The target is a MerR family transcriptional regulator from Nostocales.

Target sequence: MQDTFFTSKQAAEITGCTLRQLQYWREKGVIVPVISETGTGRSIYYSKANLVELAVMVYFLSAGLSFDLAGETVKTLKDKEPELFKSGQGKRFMLLGVVGEKAAKGGTGLMLSLVEFDREKAIASVVAGKPVIPVWLDVIYQLVASRLKK

Starting minibinder sequence: QYQFPGMDSDDPELVFLAALSQFSKYLKKGYEITQDDLDEFVRLLRALETAPVADVRRRLRRLFRRIERRHERALAAAAQ

In silico complex, binder last:
Amino acid sequence: MQDTFFTSKQAAEITGCTLRQLQYWREKGVIVPVISETGTGRSIYYSKANLVELAVMVYFLSAGLSFDLAGETVKTLKDKEPELFKSGQGKRFMLLGVVGEKAAKGGTGLMLSLVEFDREKAIASVVAGKPVIPVWLDVIYQLVASRLKK
Amino acid sequence: QYQFPGMDSDDPELVFLAALSQFSKYLKKGYEITQDDLDEFVRLLRALETAPVADVRRRLRRLFRRIERRHERALAAAAQ
């Protein structure tokens, strides 16, 4: 298997984000491409692990997380389980949340705890009327991998 | 058009993930969820372990559409 660096166009096509989102996420430091525009004049390139990070960001935003919370969660996952984004091996997680800060602050904030995934705890939270966002990075990894040319 | 795998998957784990995410959106957006809705949702999530995925998917979609139609009616009533 050869080198797996990807252009921004390829990264966007594989993960479903837009080129505008990629630029913004780079500028905010949420996603750091493996090859960046540090004075070389060359294009920005992404690794497979970067693509998984992007796919997780897309998933979180589609699930209704704010950009700040999504980015912080990706960073936390990379710190807790560095192998997840590289190999898809590791633990499954979930975000357990309490909704309701929006009216008080005028924004759409979710207070979420990142915990290890447990099917019964997830169901119990739903029964209690609390949203549950599963974070199955092995699944997201395999989806990205299936869209790559190898 | 990015499409995260969802309710159309043959893999029951992917259907579980998609269904849980969708139901959580209803909860987060304040859709009315009755106890019957909750009970059925939980039963269907558990059924993904043992029943044919296509059957569970069909029932999940019926449940979700029922929740959505109830919400649409509530919005229409509030607009009067």
């Amino acid at each position: 298997m050869q080198d797996t660096f990807f252009t921004s166009k390829q990264a966007a096509e594989i993960t479903g984000c837009t080129l505008r989102q990629l630029q913004y996420w780079r500028e905010k430091g949420v996603i750091v491409p493996v090859i960046s525009e540090t004075g070389t004049g060359r294009s920005i390139y992404y690794s497979k692990a970067n693509l998984v990070e992007l796919a997780v960001m897309v998933y979180f935003l589609s699930a209704g997380l704010s950009f700040d919370l999504a980015g912080e969660t990706v960073k936390t996952l990379k710190d807790k389980e560095p192998e997840l984004f590289k190999s898809g091996q590791g633990k499954r997680f979930m975000l357990l949340g309490v909704v309701g800060e929006k009216a008080a602050k005028g924004g759409t904030g979710l207070m979420l705890s990142l915990v290890e995934f447990d099917r019964e705890k997830a169901i119990a939270s739903v029964v209690a009327g609390k949203p549950v966002i599963p974070v199955w990075l092995d699944v997201i990894y395999q989806l990205v991998a299936s869209r790559l040319k190898k | 058009q990015y499409q995260f795998p969802g309710m159309d998957s043959d893999d029951p784990e992917l259907v579980f993930l998609a269904a849980l995410s969708q139901f959580s959106k209803y909860l987060k957006k304040g859709y009315e969820i009755t106890q019957d809705d909750l009970d059925e949702f939980v039963r269907l999530l558990r059924a993904l372990e043992t029943a044919p995925v296509a059957d569970v998917r069909r029932r999940l979609r019926r449940l979700f559409r029922r929740i959505e139609r109830r919400h649409e009616r509530a919005l229409a009533a509030a607009a009067q």

All structures and binding outcomes here are computed rather than measured, and reflect how a prediction model rates each variant's interface.

## Variant 1: position 46

The binder receives serine in place of Arg46, a second-helix residue that forms a salt bridge with target Glu120 and rests against Ile123. As a result of this change, predicted affinity is neither gained nor lost. Serine makes no steady contact, and binder Ser21 and Lys25 lose their hydrogen bonds to the target. The salt bridge appears dispensable, but with no gain, Arg46 stays.

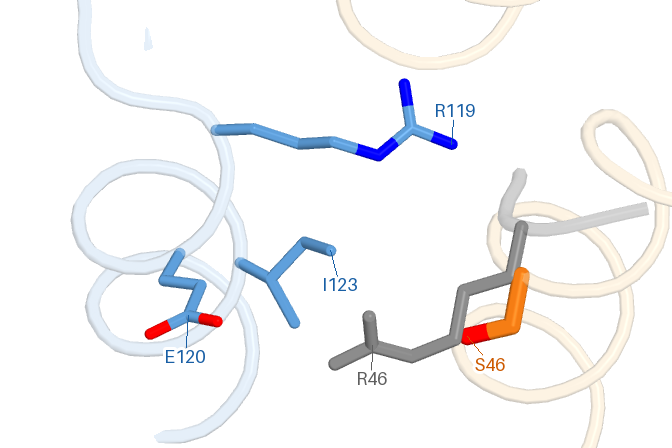
Serine (orange) in place of binder Arg46 (gray), with target Arg119, Glu120 and Ile123 in blue. Each close-up shows one of several predicted models, with close polar atoms joined by dashes; the text counts only contacts that most of the models share.

## Variant 2: position 4

Methionine goes in place of Phe4, which lies in the binder's opening loop and touches target Tyr59, Ile140 and Leu143. Modelled binding under this change is improved, making this the best design so far. Met4 keeps Tyr59 and Ile140, and binder Pro5 reaches target Val139, although the hydrogen bonds from binder Ser21 and Lys25 disappear. A flexible side chain may let the loop settle differently on this hydrophobic patch, but the contacts do not clearly explain the gain.

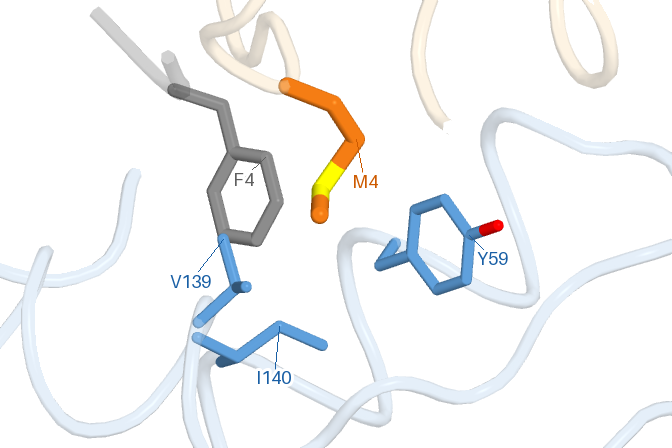
Methionine in place of binder Phe4, with the old binder overlaid on the new pose beside target Tyr59, Val139 and Ile140.

## Variant 3: position 20

This variant has glutamine in place of Leu20, which extends from the binder's first helix to target Phe117, Val132 and Pro134. In comparison to the best design so far, it shows a predicted loss of affinity. Glutamine still meets Val132 and Pro134 but loses Phe117. The likely cost is burying a polar amide among side chains that offer it no hydrogen bonds. Leu20 is kept.

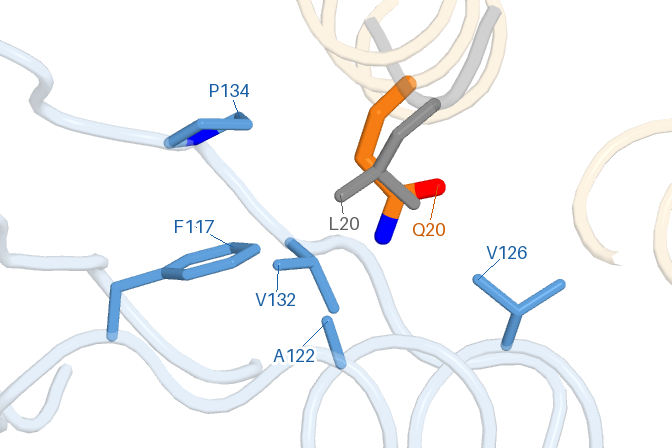
Glutamine in place of binder Leu20, with target Phe117, Ala122, Val126, Val132 and Pro134.

## Variant 4: position 46

Histidine goes in place of binder Arg46, the partner of target Glu120 and Ile123. After this change, the computed affinity is about the same. Histidine holds the Ile123 contact without the salt bridge, suggesting, as serine does, that this charge pair adds little. Arg46 remains.

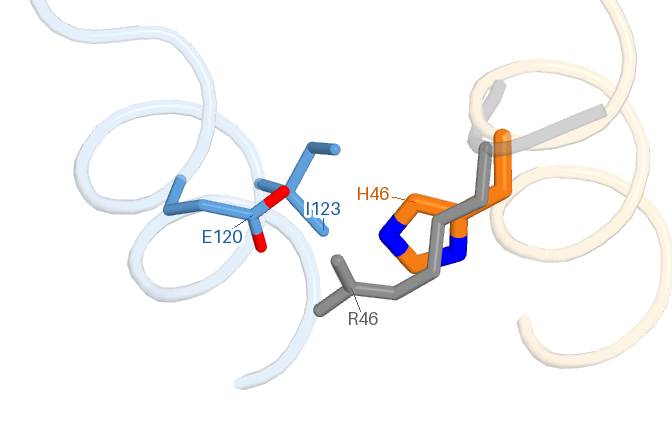
Histidine in place of binder Arg46, with target Glu120 and Ile123.

## Variant 5: position 28

The change is isoleucine in place of Lys28, which sits late in the binder's first helix, hydrogen-bonds to the backbone of target Ala63 and touches Pro131. As a result, affinity is predicted to be gained. Ile28 nestles among target Gly64, Leu110, Pro131 and Ile133, while binder Ser21 regains its hydrogen bond to target Tyr59. This largely nonpolar site probably suits a branched hydrocarbon better than a charged chain. Ile28 joins Met4 in the best design so far.

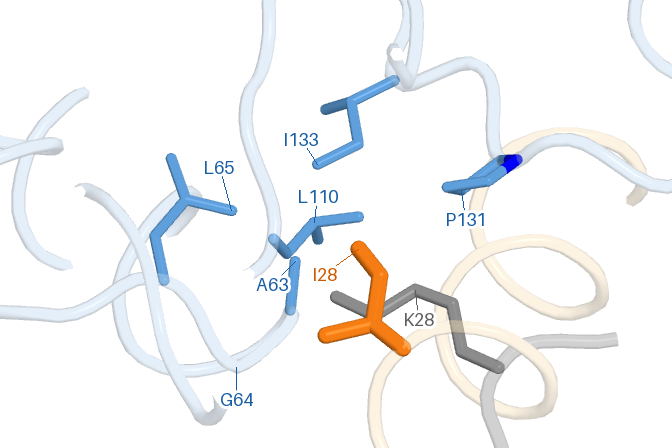
Isoleucine in place of binder Lys28, with target Ala63, Gly64, Leu110, Pro131 and Ile133.

## Variant 6: positions 2, 25, 28 and 29

The binder takes alanine in place of Tyr2, phenylalanine in place of Lys25, and arginine in place of both Ile28 and Lys29. On the target, Tyr2 touches Thr15, Gly16, Val58 and Leu143, Lys25 touches Ala63, Ile28 fills the site beside Leu110, and Lys29 hydrogen-bonds to the Ser62 backbone. Predicted binding under these changes is impaired, and none is kept.

Ala2 only grazes the target, and Phe25 and Arg29 find no lasting partner. Arg28 bonds to the backbone of target Ala63 but gives up Gly64 and Leu110. Reduced nonpolar contact is a plausible cause, though no single change can be blamed.

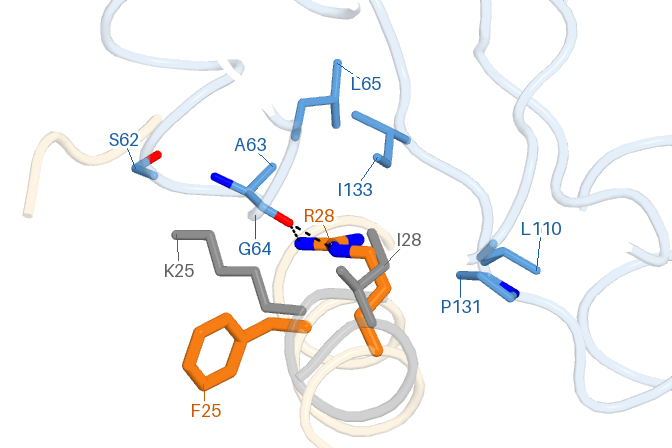
Arginine in place of binder Ile28 and phenylalanine in place of Lys25, with target Ser62, Ala63, Gly64, Leu110, Pro131 and Ile133.

## Variant 7: position 49

Aspartate goes in place of Glu49, a residue of the binder's second helix that lies against target Arg119 and forms a salt bridge with it. Compared with the best design so far, this binder shows essentially no change in expected affinity. The shorter acid keeps the salt bridge and loses the packing, so glutamate's extra length seems unnecessary. Glu49 stays.

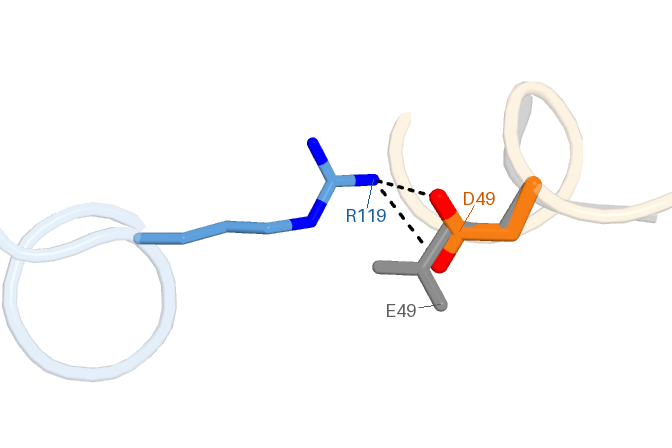
Aspartate in place of binder Glu49, with target Arg119.

## Variant 8: position 4

This variant puts phenylalanine back in place of binder Met4, which now touches target Tyr59, Val139 and Ile140. After the change, modelled affinity is about the same, and Met4 is retained. The ring contacts Tyr59 and Ile140. Methionine's earlier advantage does not show with Ile28 present, so any preference between these hydrophobic residues seems to depend on the rest of the binder.

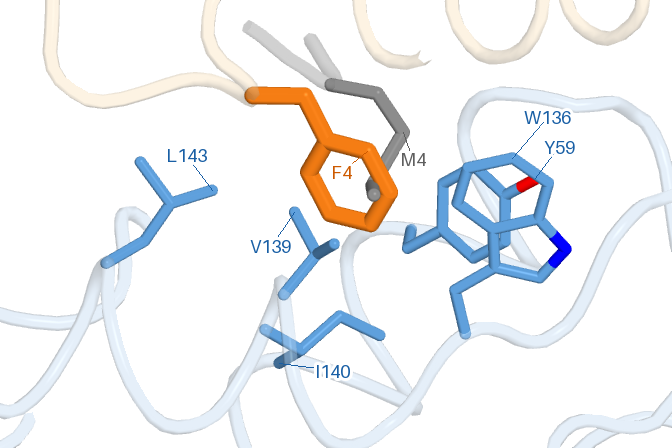
Phenylalanine in place of binder Met4, with target Tyr59, Trp136, Val139, Ile140 and Leu143.

## Variant 9: position 29

The binder carries arginine in place of Lys29, a first-helix residue hydrogen-bonded to the backbone of target Ser62. As a result, computed affinity is neither gained nor lost. Arginine makes the same bond, as might be expected of another long, positively charged donor. This change alone is therefore unlikely to explain the loss in variant 6. Lys29 is kept.

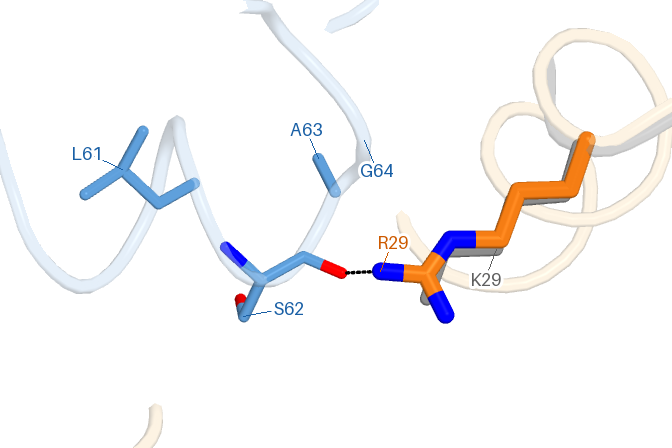
Arginine in place of binder Lys29, with target Leu61, Ser62, Ala63 and Gly64.

## Variant 10: position 2

Leucine goes in place of Tyr2, which reaches from the binder's opening loop to target Thr15, Gly16, Val58 and Leu143. Binding under this change is predicted to be preserved. Leucine lies against target Thr15, Ala55 and Leu143, suggesting that neither the aromatic ring nor its hydroxyl is needed. Tyr2 remains.

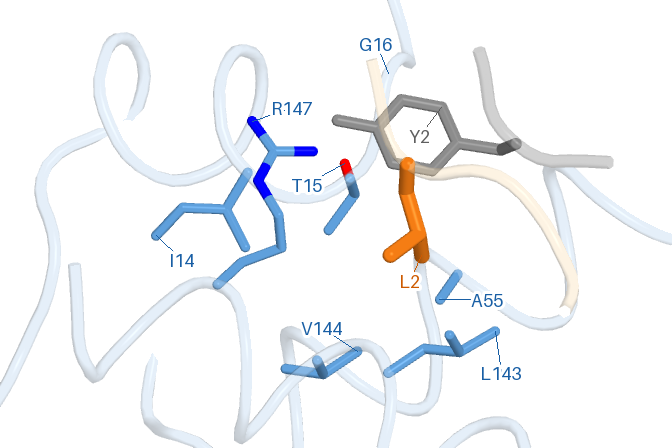
Leucine in place of binder Tyr2, with target Thr15, Gly16, Ala55 and Leu143.

## Variant 11: positions 4, 17, 24 and 27

This binder combines phenylalanine in place of Met4, glycine in place of Leu17, alanine in place of Ser24 and glutamine in place of Leu27. Met4 touches target Tyr59, Val139 and Ile140. Along the first helix, Leu17 meets target Pro134, Trp136 and Val139; Ser24 touches target Pro131 and Val132, bonding to the latter's backbone; and Leu27 meets target Lys130 and Pro131. In comparison to the best design so far, the variant shows a predicted gain in affinity, and all four changes are carried forward.

Phe4 now lies against target Tyr59, Ser62 and Ala63, and binder Tyr2 and Pro5 also reach Tyr59. Gly17 makes scant contact, Ala24 keeps target Pro131, and Gln27 keeps it too while hydrogen-bonding to the backbone of target Gly129. The new bond or the rearranged loop may account for the gain, but the contributions cannot be separated.

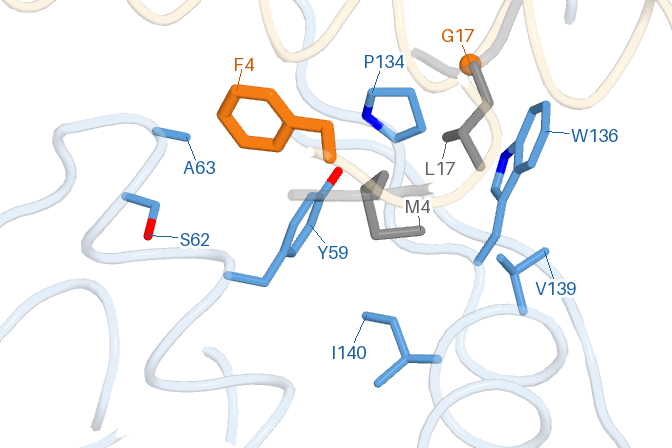
Phenylalanine in place of binder Met4 and glycine in place of Leu17, with target Tyr59, Ser62, Ala63, Pro134, Trp136, Val139 and Ile140.

## Variant 12: position 13

Methionine goes in place of Glu13, which sits early in the binder's first helix, forms a salt bridge with target Arg92 and touches Trp136. After this change, the expected affinity is about the same. Methionine contacts target Phe117 and Trp136. Either nonpolar contact makes up for the lost charge pair, or that pair contributes little. Glu13 stays.

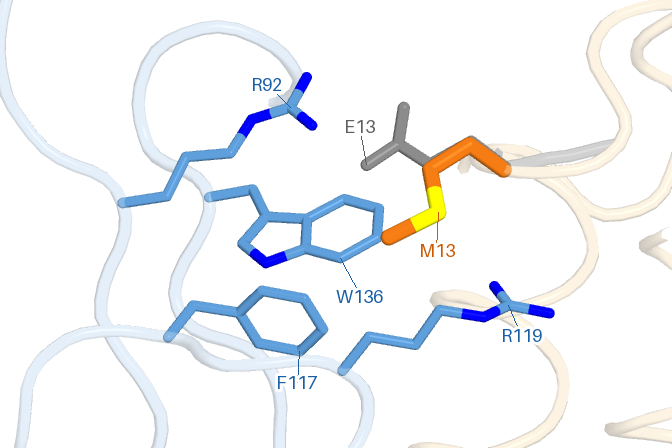
Methionine in place of binder Glu13, with target Arg92, Phe117, Arg119 and Trp136.

## Variant 13: position 28

The change is leucine in place of binder Ile28, which at this stage touches target Gly64, Leu110 and Pro131. As a result, modelled affinity is neither gained nor lost. Leucine holds Gly64 and Pro131 without Leu110, which suggests that aliphatic character matters more here than the exact branching. Ile28 is kept.

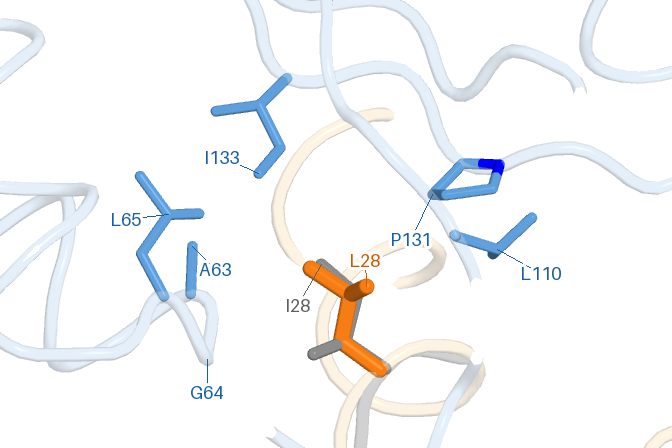
Leucine in place of binder Ile28, with target Gly64, Leu110, Pro131 and Ile133.

## Variant 14: position 38

This variant has lysine in place of Leu38, which rests against target Val126 from the binder's second helix. Predicted binding under this change is preserved. Lysine touches target Val126 and Val127 and hydrogen-bonds to the Val127 backbone. Its hydrocarbon stem probably stands in for leucine, while the added bond brings no evident benefit. Leu38 remains.

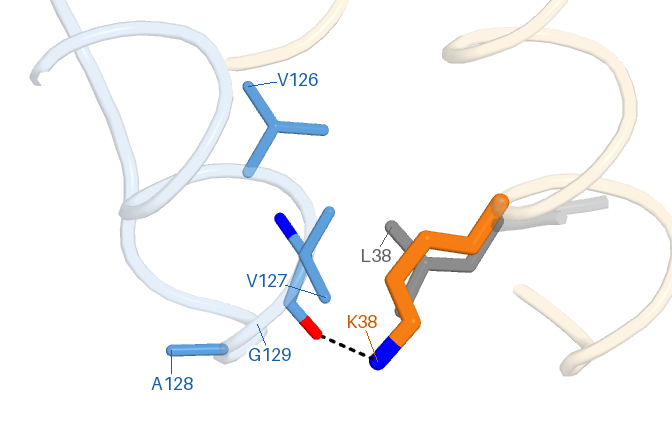
Lysine in place of binder Leu38, with target Val126, Val127, Ala128 and Gly129.

## Variant 15: positions 24, 41, 42 and 45

The binder takes tryptophan in place of Ala24 and, on its second helix, tyrosine in place of Phe41, isoleucine in place of Val42 and methionine in place of Leu45. The first three old residues touch target Pro131, Val126 and Val127 respectively, while Leu45 only brushes target Arg119 and Val126. Compared with the best design so far, this binder shows a large loss of predicted affinity and is set aside.

Trp24 reaches target Ala63, Ala103, Leu110, Pro131 and Ile133. Tyr41 and Ile42 keep the old partners, and Met45 makes a backbone hydrogen bond to target Arg119. The binder also shifts position, with Phe4 leaving target Ser62 and Ala63 for Pro134, Trp136 and Val139. A bulky tryptophan may lever the helix out of a close fit, although that change is not tested alone.

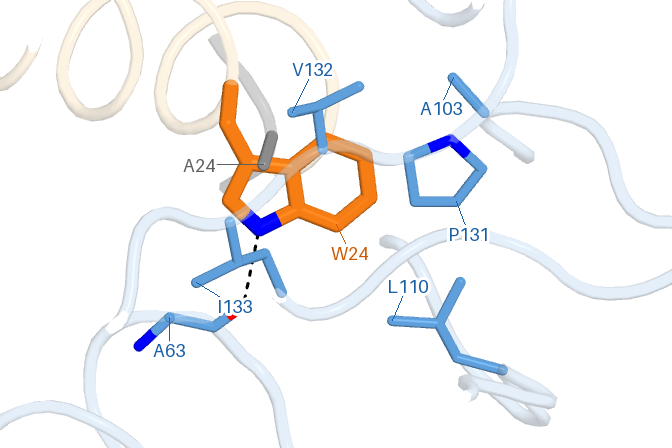
Tryptophan in place of binder Ala24, with target Ala63, Ala103, Leu110, Pro131, Val132 and Ile133.

## Variant 16: position 2

Threonine goes in place of binder Tyr2, which now lies against target Val58, Tyr59 and Ser62. After this change, computed affinity is about the same. Threonine has no stable contact, and binder Pro5 loses target Tyr59, so this end of the loop appears to bear little of the load. Tyr2 stays.

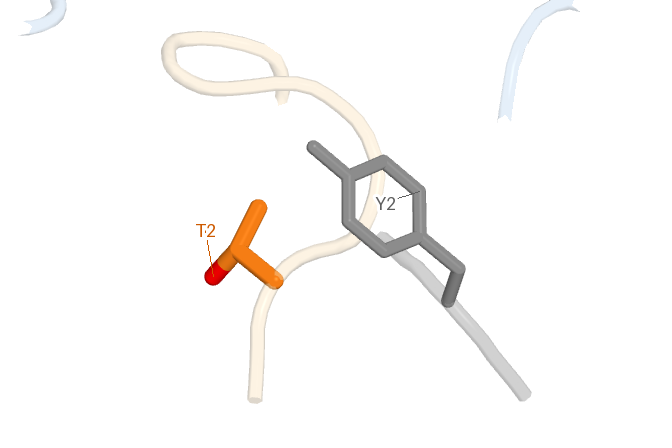
Threonine in place of binder Tyr2, with the old binder overlaid on the new pose and no target residue near enough to draw.

## Variant 17: positions 13, 16, 28 and 46

This binder has tryptophan in place of each of Glu13, Phe16 and Arg46, and phenylalanine in place of Ile28. On the target, Glu13 engages Arg92 and Trp136; Phe16 touches Phe117, Arg119 and Ile123; Ile28 meets Gly64, Leu110 and Pro131; and Arg46 touches Ile123. As a result of these changes, much affinity is predicted to be lost, and none is kept.

Trp13 trades its old partners for target Arg119, Trp16 adds target Trp136, and Trp46 stays on target Ile123. Phe28 leaves target Leu110 and Pro131 for Leu65 and Leu112. So many large rings may crowd the interface, but the contacts do not single out a cause.

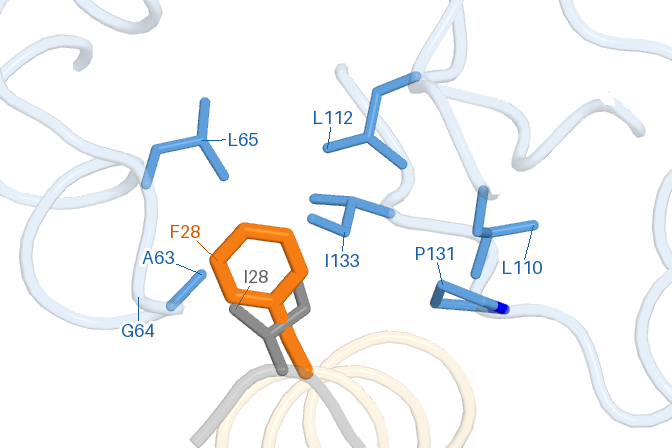
Phenylalanine in place of binder Ile28, with target Gly64, Leu65, Leu110, Leu112 and Pro131.

## Variant 18: position 17

Isoleucine goes in place of binder Gly17, which only skims target Pro134 and Trp136. Modelled binding under this change is preserved, so Gly17 remains. Isoleucine settles against target Phe117, Pro134 and Trp136, and the contacts do not explain why this brings no gain. The result does suggest that glycine itself is not essential to the improvement in variant 11.

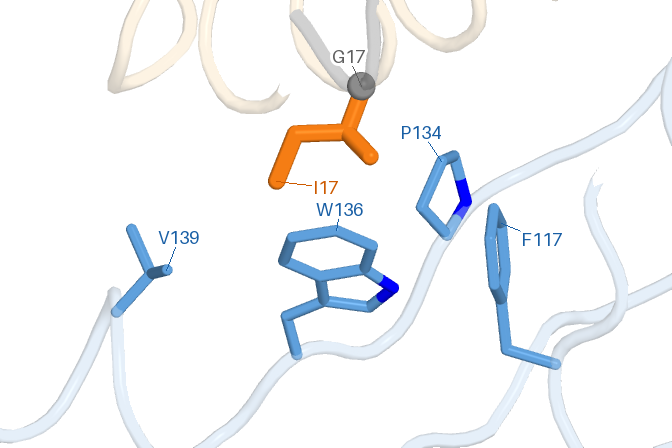
Isoleucine in place of binder Gly17, with target Phe117, Pro134, Trp136 and Val139.

## Overall assessment

The best design is variant 11, which has a confidently modelled interface and is predicted to bind far better than the starting binder. It differs from the start by glycine in place of Leu17, alanine in place of Ser24, glutamine in place of Leu27 and isoleucine in place of Lys28.

Its sequence: QYQFPGMDSDDPELVFGAALSQFAKYQIKGYEITQDDLDEFVRLLRALETAPVADVRRRLRRLFRRIERRHERALAAAAQ

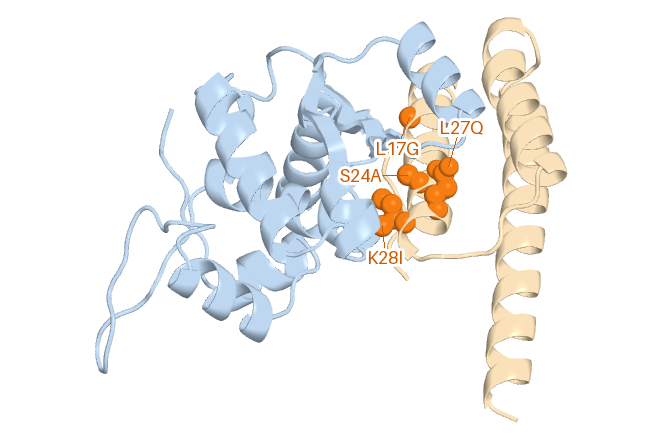
The whole final complex, with the target pale blue, the binder pale orange and the side chains that differ from the start as orange spheres.

The predictions favor a first helix that presents medium-sized aliphatic side chains to the target's stretch from Pro131 to Pro134. The clearest evidence is for leucine at binder position 20, against target Val132 and Pro134, and isoleucine or leucine at 28, beside target Gly64 and Pro131. A small residue at 24 and a glutamine at 27 that reaches the target's Gly129 backbone are also favored, though only as part of a combination. Phenylalanine or methionine at binder position 4 covers target Tyr59. Binder Phe16, Phe41 and Val42 supply further nonpolar contact, but none is varied alone.

Binder positions 2, 13, 17, 29, 38, 46 and 49 tolerate the single changes tried, and the salt bridges to target Arg92 and Glu120 each appear dispensable. The predictions disfavor a polar side chain at 20, a positive charge at 28, and combinations that put large aromatic rings along the first helix, such as those with tryptophan at 24 or phenylalanine at 28. They favor a close nonpolar fit over added bulk.